# A minibinder against a DUF4304 protein

The target is the DUF4304 domain-containing protein of Neobacillus notoginsengisoli, or possibly one domain of it: MTQLFHRTPKILVNRILKQGLTYRGRIFSLFNHEETIMANRVIDKYRPNHINLKRSKCVFFTFKRDFINMGWLEPDPVPFSGLFVDSDCLDQSKLWVFSLNLSTVITQLKQCDVKDEDLKGFAESYWNTRFPFEYYVQNYKAIEERWLKAFEKYSNTINPNYYPEVLYFGEVPGQYLQLFSPDS

The starting design is a three-helix binder of 89 residues: PSARVKELVKEAFEVIADWKKYLVEDVDLDNPDDLAAFDKAGDDLADLLDELLDLATNDENIKAMEKVLKRMNKVFDQYVRKVEAPKAR

The site on the target is largely helical. It combines nonpolar residues, including Ile11, Ile27, Leu30, Phe31, Ile37 and Met38, with charged ones such as Arg15, Lys18, Arg26, Glu34 and Arg41. The binder faces it with its first two helices and the loop between them. All structures and changes in binding described here are computed, not measured.

## Step 1: D30E and D77E

With D30E and D77E, the modelled interface improves, and the design becomes the running best. Each replacement lengthens an acidic binder side chain by one carbon, in the loop and the third helix respectively. Neither position holds a lasting contact with the target before or after, so contacts do not explain the gain.

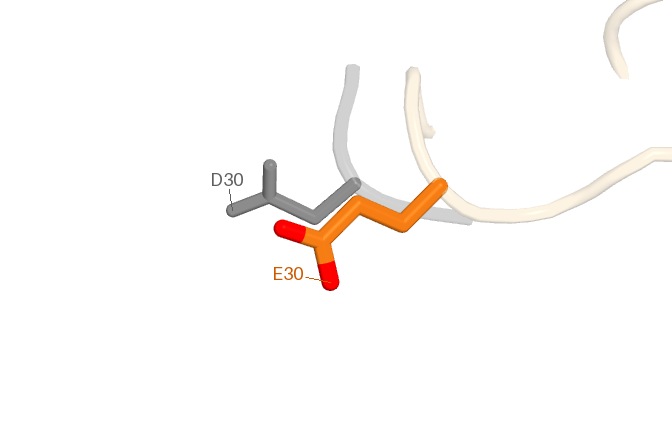
D30E, with the old side chain gray and the new one orange; target residues, blue in these close-ups, are too distant to appear. Only one of the repeated predictions is pictured each time, with dashes for its possible hydrogen bonds; some don't hold up in repeat predictions, and the text doesn't count them.

## Step 2: L35Q, G42A and L49I

The design carrying L35Q, G42A and L49I is predicted to bind more weakly and is set aside. In the second helix, Gln35 only grazes the target's Ile11, where leucine rested against it. Ala42 gains contact with target Ile27, and position 49 stays marginal. The binder's Trp19 also loses target Ile27 and Phe31, and its Asp50 loses a salt bridge to Arg41. These indirect losses may outweigh the new packing.

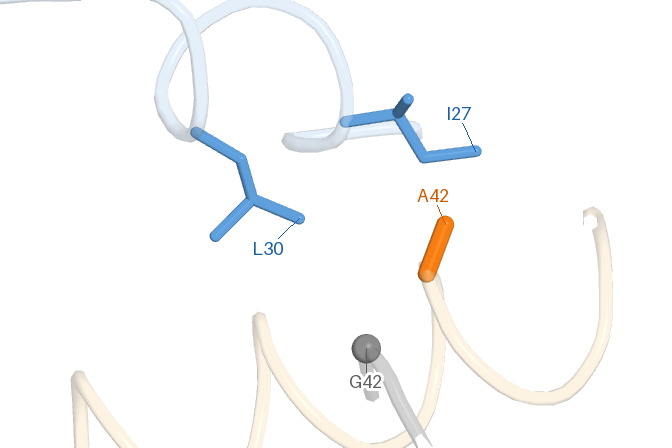
G42A beside the target's Ile27 and Leu30.

## Step 3: F13Y and D54N

F13Y and D54N make the modelled interface deteriorate, and neither is kept. Phe13, in the first helix, lies against the target's Glu34, Ile37 and Met38; tyrosine retains only Glu34, perhaps because its hydroxyl suits the nonpolar pair poorly. The binder's Leu53 loses Met38 too. Neutral Asn54 offers target Arg41 a hydrogen bond in place of a salt bridge, so either replacement could be responsible.

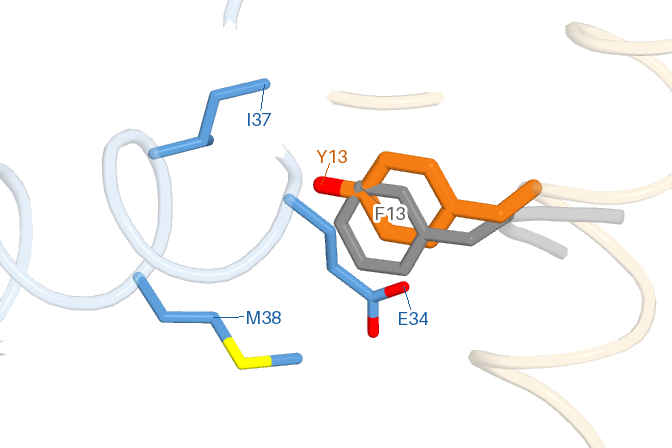
F13Y with the target's Glu34, Ile37 and Met38.

## Step 4: W19V and L53F

After W19V and L53F, predicted binding is far weaker, and the pair is dropped. In the running best, Trp19 spans the target's Ile27, Leu30 and Phe31, while Leu53 meets Met38 and Arg41. The variant cannot be placed reliably on the target. Valine may leave a cavity, or phenylalanine may crowd its neighbours.

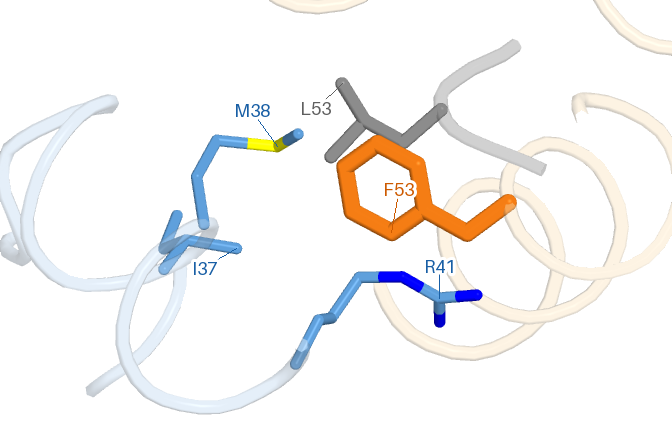
L53F near the target's Ile37, Met38 and Arg41.

## Step 5: L35E, D47N and T57E

Together, L35E, D47N and T57E are predicted to tighten binding, and all three enter the running best. Along the second helix, Glu35 trades packing against target Ile11 for a salt bridge to Arg15, and Glu57 reaches target Arg41, which threonine did not. Asn47 keeps a hydrogen bond to target Arg26, whose salt bridge passes to the binder's Asp50. Pairing acids with all three arginines plausibly accounts for the gain.

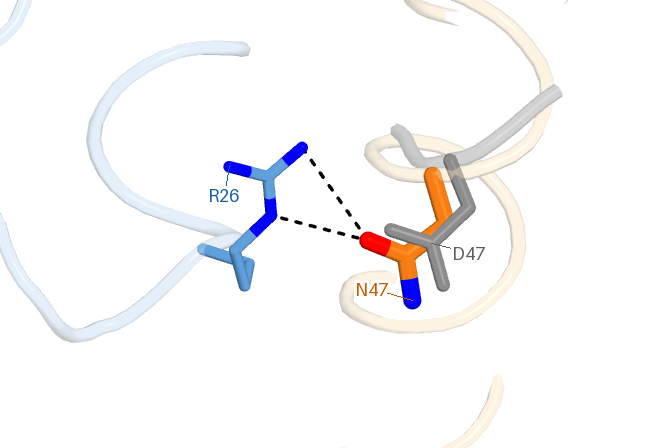
D47N beside the target's Arg26.

## Step 6: F13W and K20Y

The modelled interface deteriorates sharply with F13W and K20Y, leaving the running best unchanged. Before the replacements, Phe13 covers the target's Ile37 and Met38, and Lys20 lies along target Phe31 while donating a hydrogen bond to the backbone of Leu30. The variant has no dependable placement, so its contacts are unknown. Two bulkier aromatic side chains may be more than this face of the first helix can accommodate.

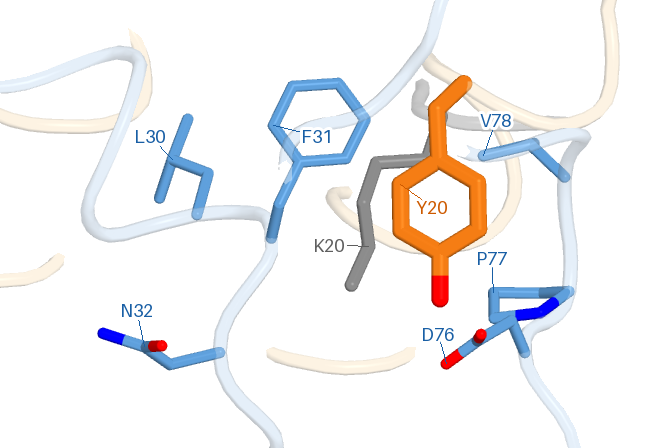
K20Y among the target's Leu30, Phe31, Asn32 and Val78.

## Step 7: F13N and L53A

F13N with L53A gives weaker predicted binding and is not retained. The binder shifts to a different pose, in which Asn13 makes no lasting contact and Ala53 touches target Arg41 but not Met38. Both original side chains met Met38, suggesting that smaller ones leave this nonpolar patch uncovered.

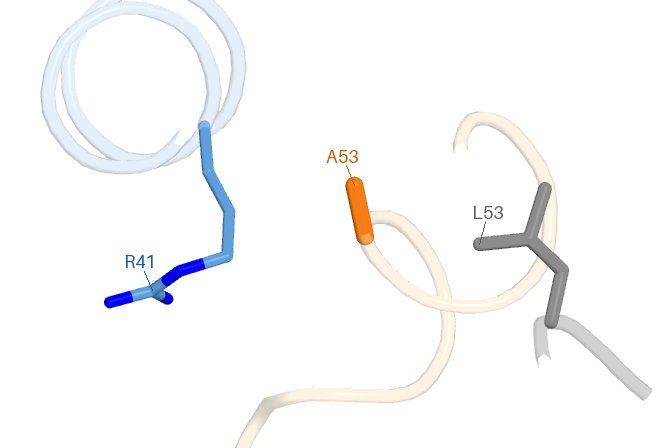
L53A near the target's Arg41, with the old binder laid onto the new pose.

## Step 8: K20R, L29N and D50E

K20R, L29N and D50E leave the modelled interface about as good as before, and the running best stands. Arg20 preserves lysine's contacts with the target's Leu30 backbone and Phe31, as suits another long hydrogen-bond donor. Asn29 in the loop lets go of target Ile11, and Glu50 gives up the salt bridges to target Arg26 and Arg41. Those contacts may be dispensable, or offset by changes such as the binder's Glu35 settling against Arg15.

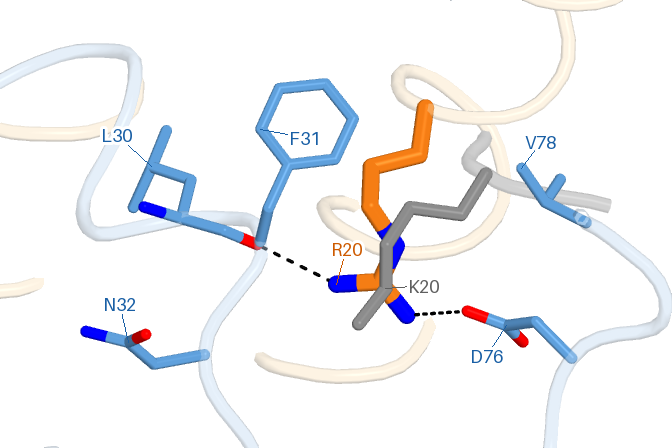
K20R with the target's Leu30, Phe31, Asn32 and Val78.

## Step 9: N47D, E57T and F76Y

With N47D, E57T and F76Y, the design is predicted to bind more weakly and is discarded. The first two reverse replacements from step 5: Asp47 regains its salt bridge to target Arg26, while Thr57 loses the one to Arg41. Position 76, in the third helix, stays clear of the target. The result hints that Glu57 matters, although it is not isolated here.

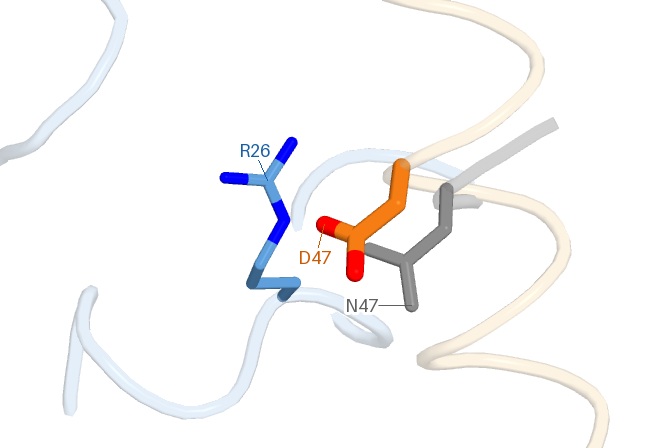
N47D beside the target's Arg26.

## Step 10: F13Y and E57V

Combining F13Y and E57V causes a large deterioration in the modelled interface, and both are rejected. No trustworthy arrangement of the complex emerges. Valine cannot form Glu57's salt bridge to target Arg41, and tyrosine sat poorly on target Ile37 and Met38 in step 3. The two effects may compound.

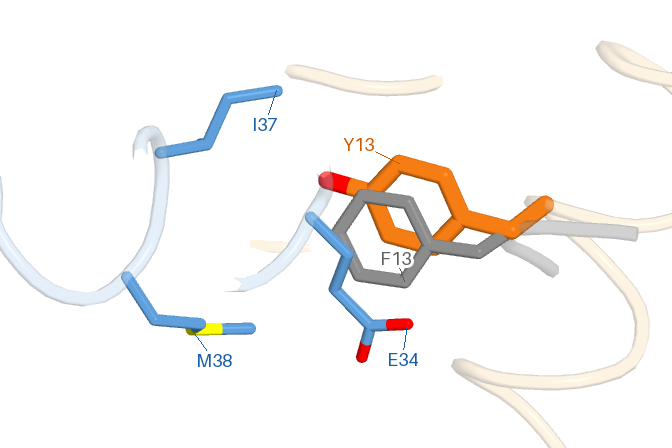
F13Y near the target's Glu34, Ile37 and Met38.

## Step 11: V9I and D26Q

V9I and D26Q improve the modelled interface, giving a new running best. In the first helix, Ile9 just brushes the target's Glu34, and Gln26, like the aspartate before it, forms no stable contact. The binder's Glu30, introduced in step 1, now makes a salt bridge with target Lys18. Removing a nearby negative charge may help the loop settle into this pairing.

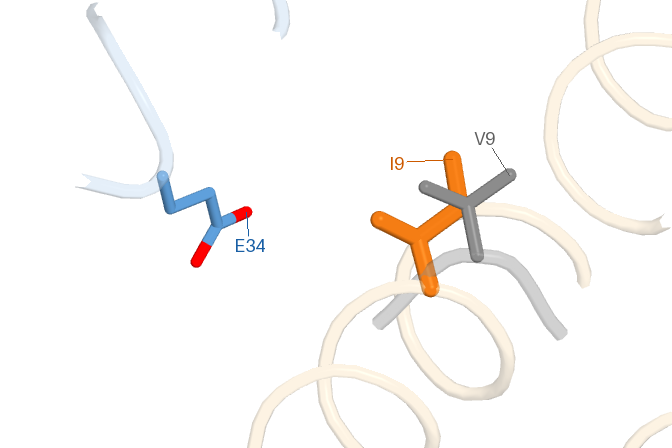
V9I beside the target's Glu34.

## Step 12: A3K and D34Q

Predicted binding is essentially unchanged by A3K and D34Q, which are not carried forward. These binder positions, early in the first and second helices, engage the target neither before nor after. Their charge probably matters little to recognition.

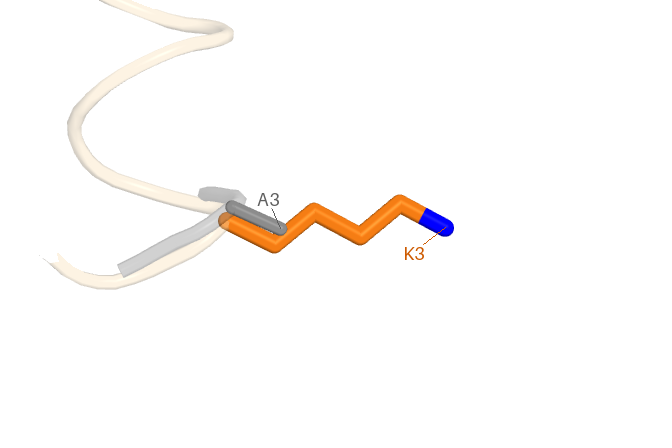
A3K, with no target residue near enough to be drawn.

## Step 13: L23M, F38H and D39T

The variant with L23M, F38H and D39T is predicted to bind far more weakly and is abandoned. Met23 keeps the target's Ile11 but exchanges Phe31 for Val78. The more polar His38 meets Ile11 instead of target Ile27 and Phe31. Thr39 cannot sustain the salt bridge to target Arg15, and the binder's Glu30 parts from Lys18. Despite a new backbone hydrogen bond between binder Leu53 and target Arg41, the combined loss of packing and charge pairing appears costly.

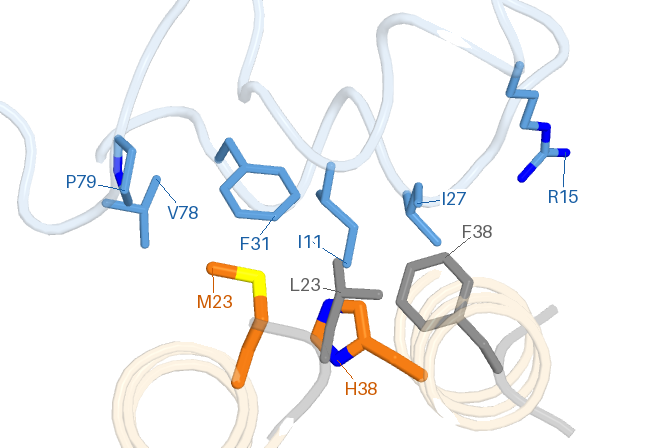
L23M and F38H among the target's Ile11, Arg15, Ile27, Phe31 and Val78.

## Step 14: K21F and E30Y

Under K21F and E30Y the modelled interface deteriorates greatly, so the running best remains. Phe21 rests against the target's Pro77, as lysine did. Tyr30 forfeits the salt bridge to target Lys18 and only skims Asn14, while the binder's Asp50 separates from target Arg41. The lost ion pairs are a likely cause.

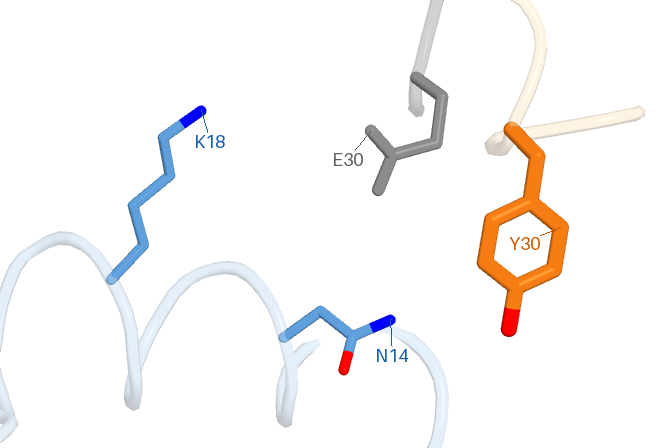
E30Y with the target's Asn14 and Lys18.

## Step 15: V5T, D43L and R71D

V5T, D43L and R71D yield much weaker predicted binding, and none is adopted. Binder positions 5 and 71 lie away from the target. Leu43 replaces an acid at the edge of target Arg26 and Ile27 and scarcely reaches Ile27. The salt bridge from binder Glu30 to target Lys18 disappears again, but the direct contacts explain little of so large a change.

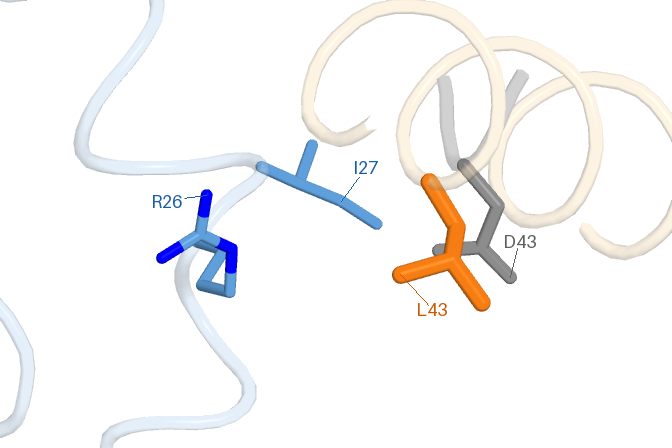
D43L near the target's Arg26 and Ile27.

## The final design

The best design overall comes from step 11: PSARVKELIKEAFEVIADWKKYLVEQVDLENPDDEAAFDKAGDDLANLLDELLDLAENDENIKAMEKVLKRMNKVFEQYVRKVEAPKAR

It carries V9I, D26Q, D30E, L35E, D47N, T57E and D77E. Its interface is modelled with confidence, and it is predicted to bind far more tightly than the starting design.

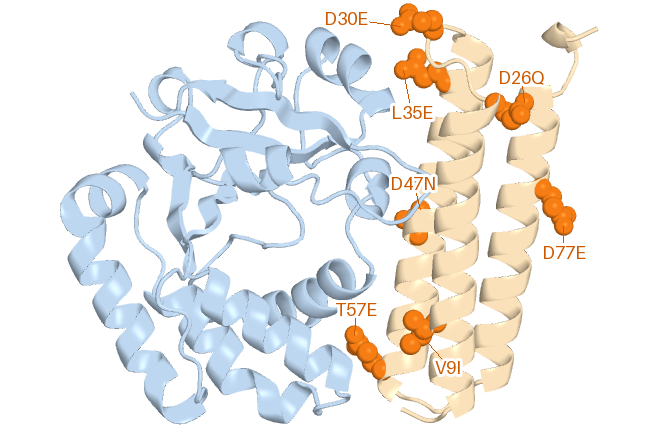
The final complex, with the target pale blue, the binder pale orange and side chains that differ from the start as orange spheres.

## What the target asks of a binder

The predictions favor a closely fitted nonpolar centre. The binder's Trp19, Leu23 and Phe38, supported by Ile16, cover the target's Ile11, Ile27, Leu30 and Phe31. Binder Phe13 and Leu53 share the patch around Met38, and a long donor at position 20, lysine or arginine, reaches the Leu30 backbone.

Around this centre they favor acids facing the target's basic residues: Glu30 for Lys18, Glu35 and Asp39 for Arg15, and Asp50, Asp54 and Glu57 for Arg41. Neutral Asn47 appears sufficient beside target Arg26.

The changes to avoid are resizing the central side chains, making them more polar, and removing the acids that hold target Lys18 and Arg41. Because every step combines replacements, these patterns are better supported than the contribution of any single residue.